# Nanobody swaps at a strand and helix surface of a PqqA binding protein

The surface covered by the nanobody consists of an exposed β-strand, a neighboring helix and the largely hydrophobic patch between them. It belongs to the target, a PqqA binding protein from Pseudomonadota.

Target sequence: MGTERCNCIKVRGRVLTALTLQSIPRVSPGFRLQYEPAQECHVLLYPEGMVKLNQTAGEILSRCDGQRSVNEVVAELEQAFSTTGLETDVMAFMTLAKEQLWLSWE

Starting nanobody: QVQLVESGGGLVQPGGSLRLSCVASGFTFNPLIRIAMGWFRQAPGKEREGLSLIGMDSSGRTSYSDSVKGRFTISRDNAKNTVYLQMNSLKPEDTAVYYCVAKLTSRFFEVNYWGQGTQVTVSS

Predicted structure:
Amino acid sequence: MGTERCNCIKVRGRVLTALTLQSIPRVSPGFRLQYEPAQECHVLLYPEGMVKLNQTAGEILSRCDGQRSVNEVVAELEQAFSTTGLETDVMAFMTLAKEQLWLSWE
Amino acid sequence: QVQLVESGGGLVQPGGSLRLSCVASGFTFNPLIRIAMGWFRQAPGKEREGLSLIGMDSSGRTSYSDSVKGRFTISRDNAKNTVYLQMNSLKPEDTAVYYCVAKLTSRFFEVNYWGQGTQVTVSS
């Protein structure tokens, strides 16, 4: 019987920094966020390719400059989109981006 | 992140067979990400062409381009984190660099990860 969740994770022996509202995320070195006007979306560029992002992911990453906490990113997005309740989506995306090594925080 | 290493390319005569392998590492299970793996090729002066994909989730669904259906077979060995492309009845027009690909899709993003490529040359 499998042990628990995440059977594909091969990093049990490494300490992963947990994401909190106080974490200060930054797009990882080697990746560059760029807006593509012709496609009206952001892409995340790296030497061997690119990640096509939806609007939400692009807006999150555009604020991940190492100077804003997660809480501040959520607040800015909620104000920009005149809505509430974005925390779950923001943190879900940030967790996925960390797993892909696109995003880091201390 | 996913890292892909191909092997099995080489020189073969028309009508011959080759089996390509792609060993994957860095897989992270996440129910929000759908993963498919497969093969593309690129002949000199041509655009990269998709050949076959196999789902890495429980579906295991396969697909093939019309240009190779019936001649090429994709398969997976979960214990070895490996996908294979069995290429039969090879023709000179199959000459190309063959790339392993992993396609990751979520509601937030789509990304392809590529191997380095392996040369296949079909020549008399």

Residues are numbered sequentially along each chain, without an antibody numbering scheme. All structures are computed, and the binding effects estimated from them have not been tested experimentally.

In the starting model, the binder's CDR3 runs along target residues V51 to N54 and reaches the helix bearing D89, A92, F93 and L96, as well as nearby W102. CDR1 meets the same helix at target L96 and E99. Each design makes one swap in the parent, the best binder up to that point.

## CDR3 at the hydrophobic patch and its rim

Binder F109 rests against target V51, L96 and W102. When F109M is introduced into the parent, predicted binding is weakened. Methionine contacts target F93 and W102, and the nanobody shifts. Its N-terminus reaches target Y46 and E48, binder E110 takes over from R107 and F108 in hydrogen bonding to target N54, and binder L32 leaves target L96. The gains apparently do not offset the losses, and the parent is retained.

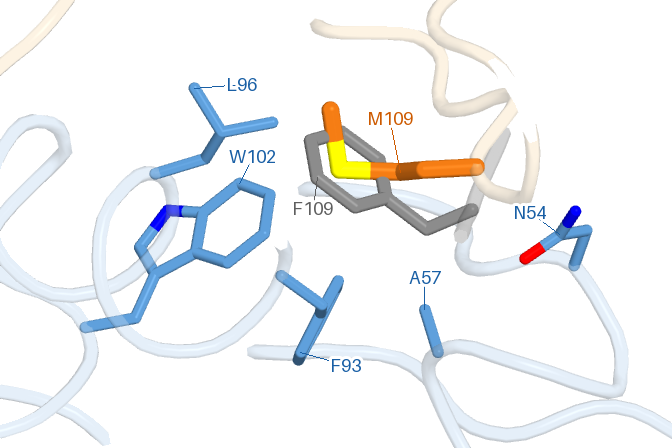
F109M, with the old binder superposed on the new pose, the old side chain in gray, the new one in orange and target N54, A57, F93, L96 and W102 in blue. The close-ups each come from a single predicted structure, whose polar contacts are dashed; a bond that most other predictions lack is treated as absent in the text.

Binder R107 forms a salt bridge with target D89 and a backbone hydrogen bond to target N54. R107Q has essentially no computed effect on binding and is not adopted. Glutamine keeps the backbone bond and gives up the salt bridge, suggesting that the charge pair contributes little in this parent.

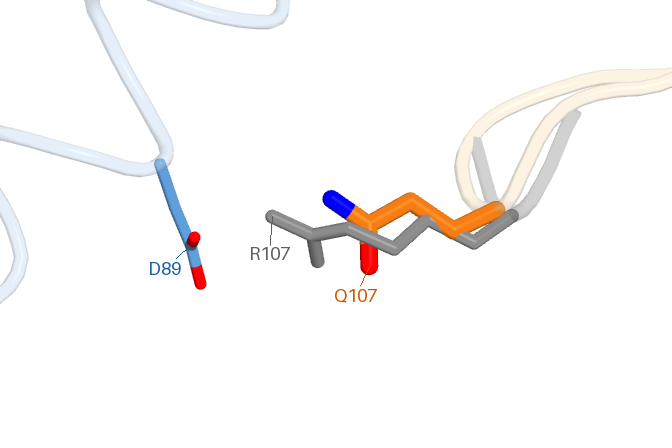
R107Q beside target D89.

The V111I design enlarges a binder side chain that lies against target V51 and W102. It is predicted to be a weaker binder than the parent and is set aside. The nanobody adopts a different pose, with isoleucine touching target L53, F93, L96 and W102. The extra carbon may be hard to accommodate in the original arrangement.

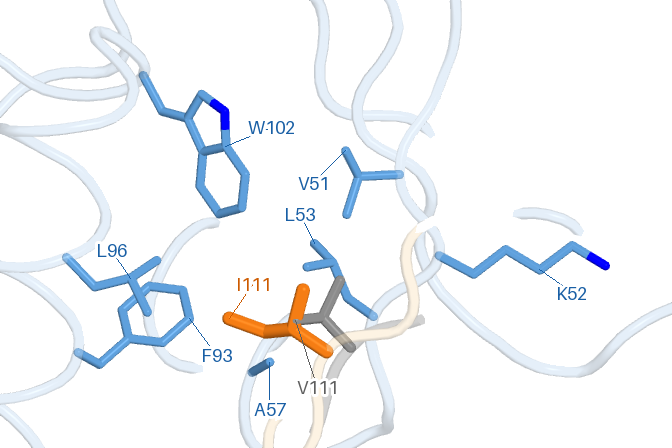
V111I among target V51, L53, F93, L96 and W102, with the old binder superposed on the new pose.

## CDR2

Binder G55 makes no persistent contact with the target. With G55S, the nanobody is expected to hold the target about as firmly as before. Serine finds no lasting partner either, which probably explains the result, and glycine stays.

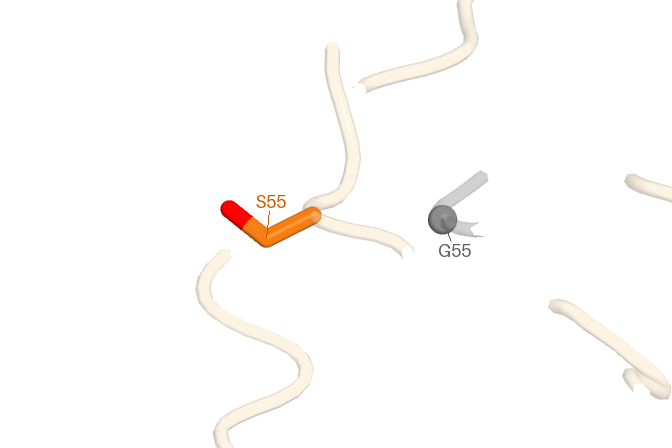
G55S, with no target residue near enough to be drawn.

## CDR3 and CDR1 along the helix

Binder F108 lies on target A92, F93 and L96, and its backbone pairs with that of target N54. The F108L form is predicted to perform better than the parent and replaces it. Leucine contacts target D89, A92 and F93 in a shifted pose that brings binder Q1 and V2 to target Y46, and binder Q3 to target E48. Binder positions 107 and 108 lose their bonds to target N54, while binder L32 and F109 part from target L96 and V51, respectively. The benefit may come from this overall reseating more than from leucine itself.

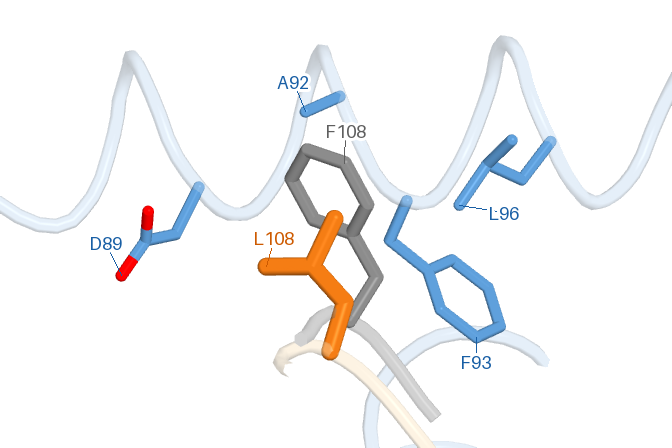
F108L against target D89, A92, F93 and L96, with the old binder superposed on the new pose.

In the F108L parent, binder F109 touches target F93, L96 and W102. When F109M is introduced here, modeled binding improves, and the swap is carried forward. Methionine contacts target F93 and W102. Binder L108 now reaches target L96, and target Q100 gains a hydrogen bond from binder Y113 while losing contact with binder I33. The same swap is unfavorable in the starting design, so the flexible side chain seems to help only in the setting created by L108.

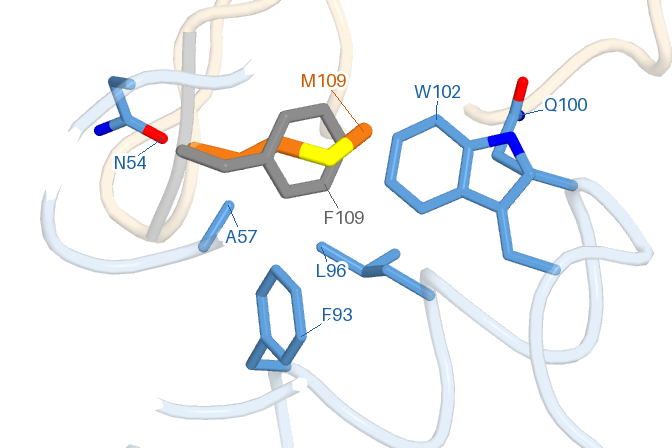
F109M near target N54, F93, L96, Q100 and W102.

Binder L108 now sits against target D89, A92 and L96. L108W is computed to be strongly unfavorable and is rejected. Tryptophan touches target D89 and A92 and hydrogen bonds to D89, while contact with target L96 passes to binder M109. The bulky indole probably fits poorly against the helix, at a cost that the added hydrogen bond does not repay.

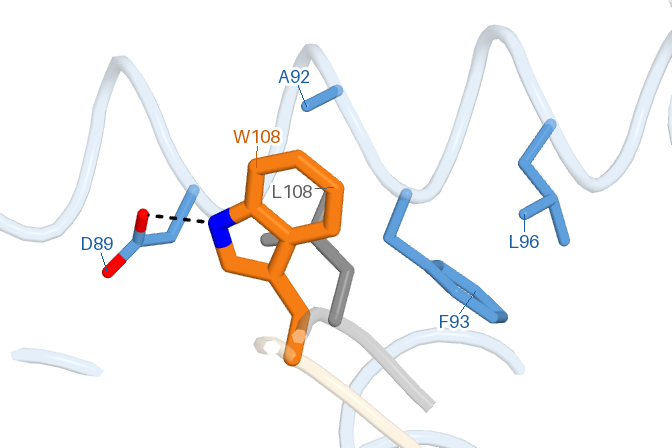
L108W beside target D89, A92, F93 and L96.

The N30Y design replaces a CDR1 asparagine that hydrogen bonds to target E99. It is predicted to be a much weaker binder, so N30 is kept. Tyrosine bonds to the backbone of target E99 and leans on E99 and Q100, but binder L108 loses target A92 and L96. A large ring here may prop CDR3 away from the helix.

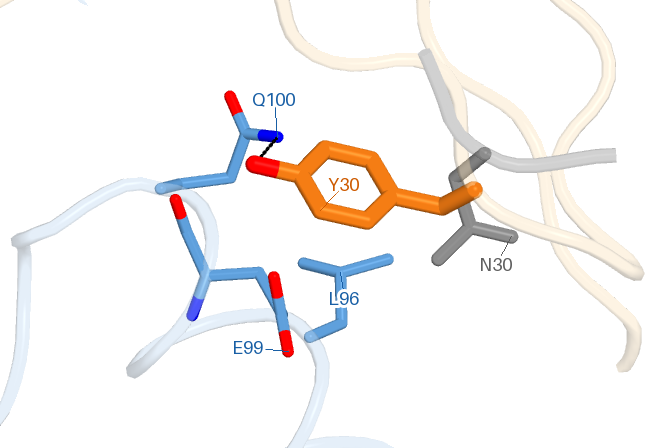
N30Y near target L96, E99 and Q100.

## CDR3 between the strand and the helix

Binder N112 pairs with target K52 through backbone hydrogen bonding. With N112D, the nanobody is modeled to hold the target about as firmly, and the parent stands. Aspartate preserves the pairing and adds no contact. Its side chain may be too short to exploit the nearby lysine.

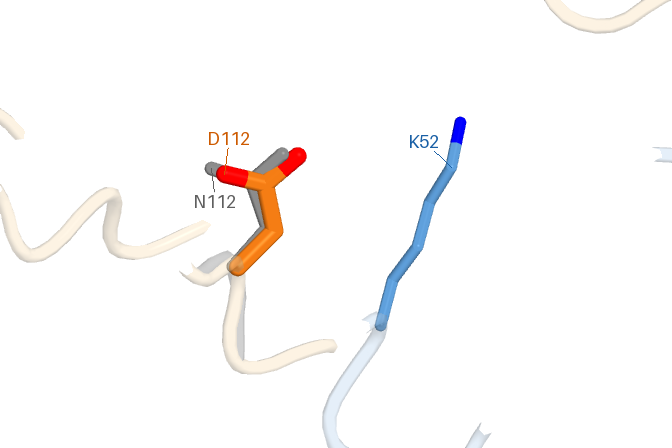
N112D opposite target K52.

N112E places a longer acidic residue at the same backbone pairing with target K52. This form is predicted to outperform the parent and becomes the new one. Glutamate retains the pairing and also lies against the lysine. Elsewhere, binder M109 gains target L96 and binder Q1 loses target E48. Because aspartate has the same charge without the benefit, and no salt bridge is seen, reach is the likelier explanation.

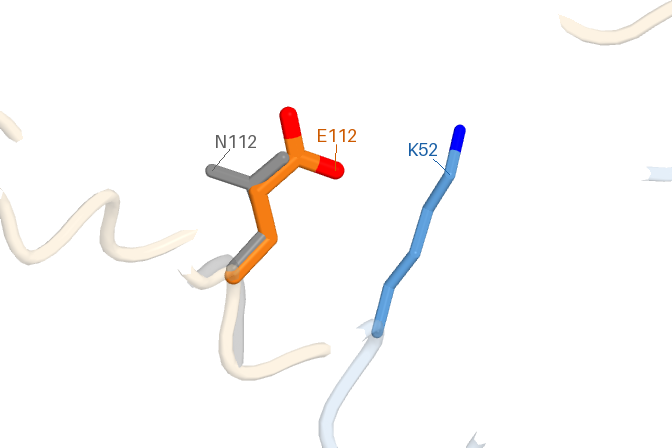
N112E opposite target K52.

Binder L108 still contacts target D89, A92 and L96. When L108F restores the starting residue, predicted binding is essentially unchanged, and leucine is retained. Phenylalanine keeps these partners and adds target F93, while binder I33 meets target L96. This fits the idea that leucine's earlier advantage lies in reseating the nanobody, after which either residue serves.

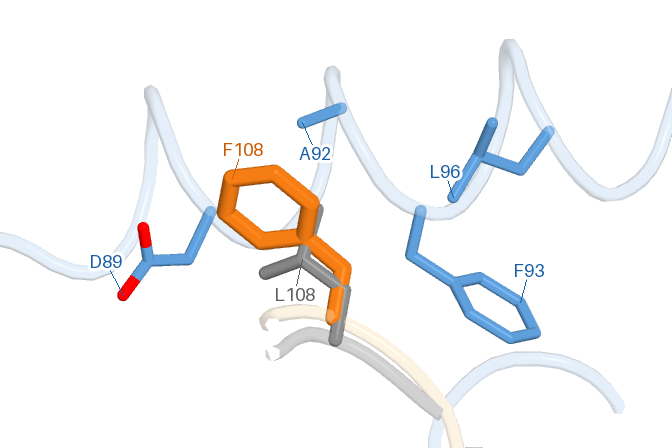
L108F against target D89, A92, F93 and L96.

Binder E110 touches target N54 and pairs with its backbone. The charge reversal E110K is neutral for computed binding and is not carried forward. Lysine preserves both interactions, with further backbone hydrogen bonding to target N54, and binder Q1 regains target E48. The position appears to act mainly through its backbone, with little regard for charge.

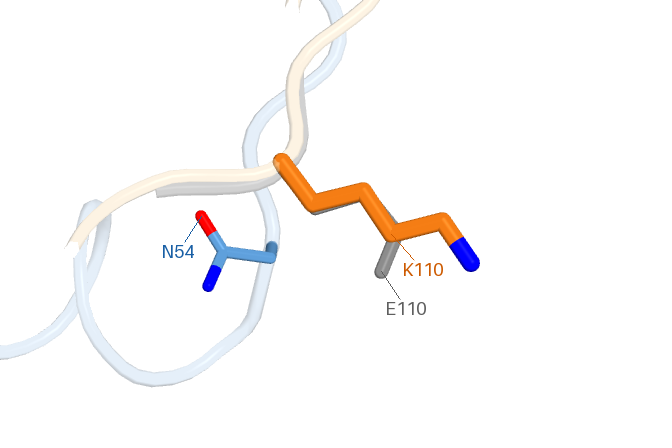
E110K beside target N54.

The V111M design alters a binder valine nestled among target V51, L53 and W102. It is by far the weaker binder in the prediction, and the parent is kept. Methionine touches the same residues, so the contacts do not explain the loss. Together with V111I, the result suggests a snug site with little room for anything larger than valine.

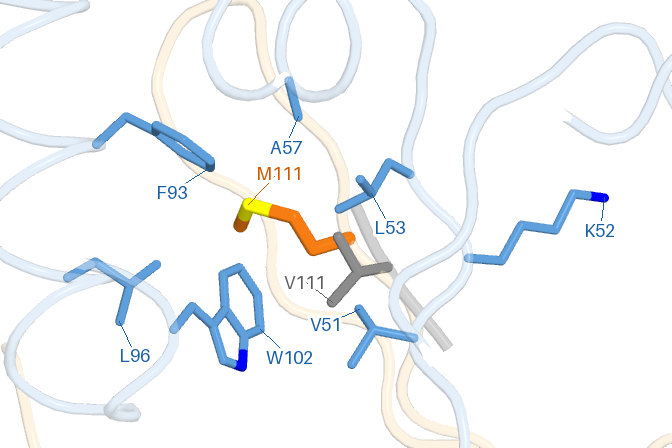
V111M among target V51, L53, F93, L96 and W102.

Binder Y113 lies against target Y46, V51 and W102 and hydrogen bonds to target Q100 and W102. With Y113H, the nanobody is expected to hold the target far less firmly, so tyrosine stays. Histidine keeps contact with target V51 and bonds to Y46, but no longer engages Q100 or W102. Binder M109 also loses target L96. Tyrosine's larger ring and distal hydroxyl probably span a site that imidazole cannot.

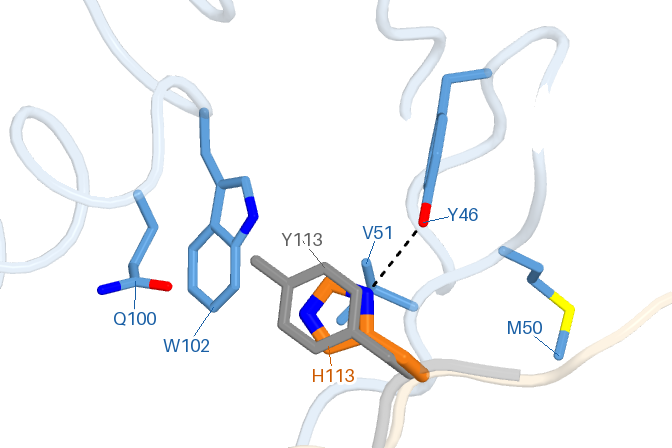
Y113H among target Y46, M50, V51, Q100 and W102.

## CDR2 and the helix face

Binder G55 still lacks a stable target partner in the current parent. The G55S form is predicted to perform on a par with that parent and is not adopted. Serine again makes no sustained contact, consistent with a position outside the interface in both backgrounds.

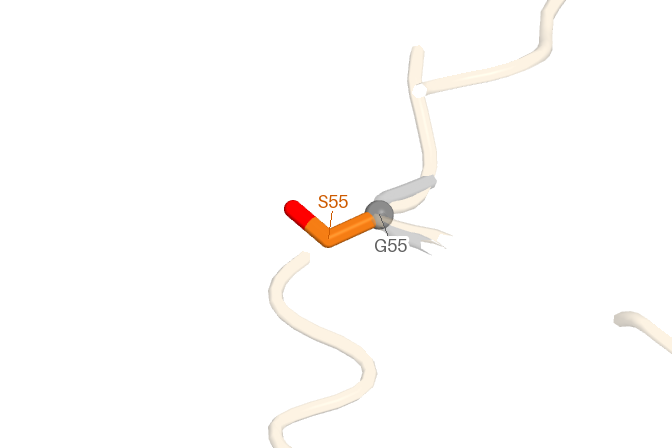
G55S, with no target residue within drawing distance.

Binder I33, in CDR1, only grazes target L96 and Q100. When I33L is introduced, modeled binding is left about the same, and isoleucine is kept. Binder L33 and N30 both contact target L96, while binder L104 and R107 settle against target Q100 and D89, respectively. In exchange, binder L108 loses target A92 and L96, and binder E112 no longer rests against target K52. These changes plausibly cancel.

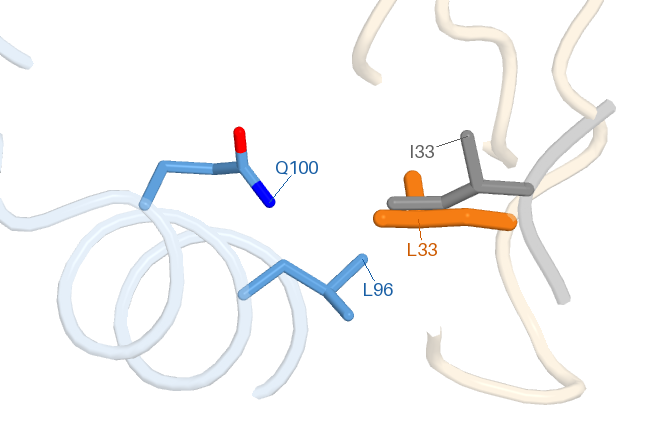
I33L near target L96 and Q100.

L108Y puts a phenol in place of the binder leucine that contacts target D89, A92 and L96. The swap has no appreciable predicted effect, and the parent stands. Like phenylalanine, tyrosine keeps these contacts and adds target F93. The helix face seems to accept a single aromatic ring, though not the fused rings of tryptophan.

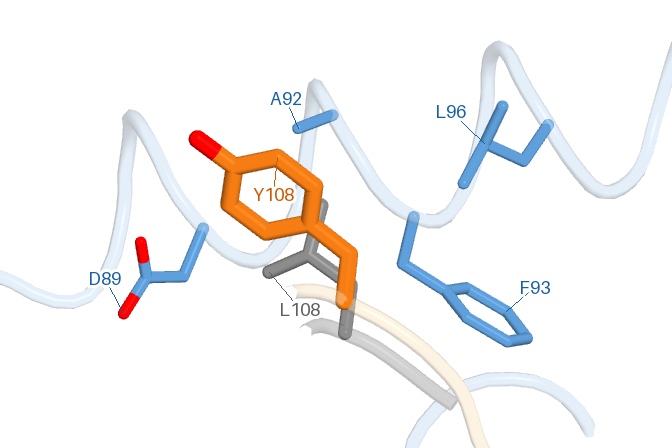
L108Y against target D89, A92, F93 and L96.

## The whole interface

The best design combines F108L, F109M and N112E. It is predicted to bind far better than the starting nanobody, and its interface is modeled with confidence.

Final nanobody: QVQLVESGGGLVQPGGSLRLSCVASGFTFNPLIRIAMGWFRQAPGKEREGLSLIGMDSSGRTSYSDSVKGRFTISRDNAKNTVYLQMNSLKPEDTAVYYCVAKLTSRLMEVEYWGQGTQVTVSS

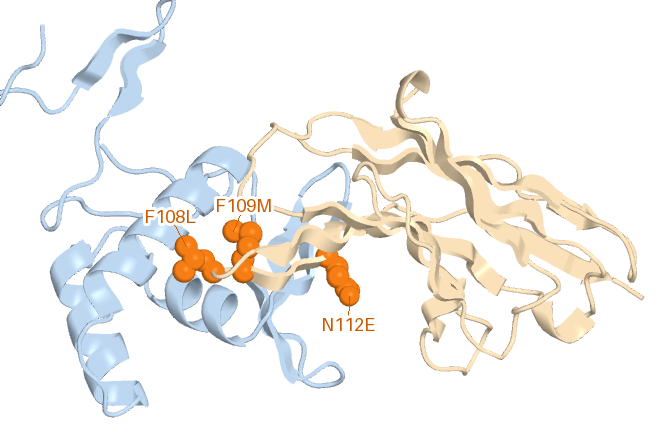
The final complex, with the target in pale blue, the binder in pale orange and the side chains changed by F108L, F109M and N112E as orange spheres.

The predictions favor a binder that pairs its backbone with the target's exposed strand and fills the adjacent hydrophobic patch. Binder E110, E112 and framework W114 pair with target N54, K52 and M50, respectively. The framework also contributes through its N-terminus, at target F31, Y46 and E48, and through Q116, at the backbone of target P47.

Among the binder side chains tried, the models prefer a compact valine at 111, a tyrosine at 113 that combines packing with hydrogen bonds, and a small polar asparagine at 30. Glutamate is favored at 112, apparently for its reach toward target K52. Flexible methionine is favored at 109 after F108L has shifted the pose, and in the final background leucine, phenylalanine and tyrosine serve about equally at 108. Charge at 107 or 110 appears to matter little, as do the conservative swaps at 33 and 55.

The predictions argue against enlarging binder V111, shortening Y113 to histidine, or placing tryptophan at 108 or tyrosine at 30. At the last two positions, new local interactions accompany much weaker predicted binding, so a swap is best judged by its effect on the whole interface.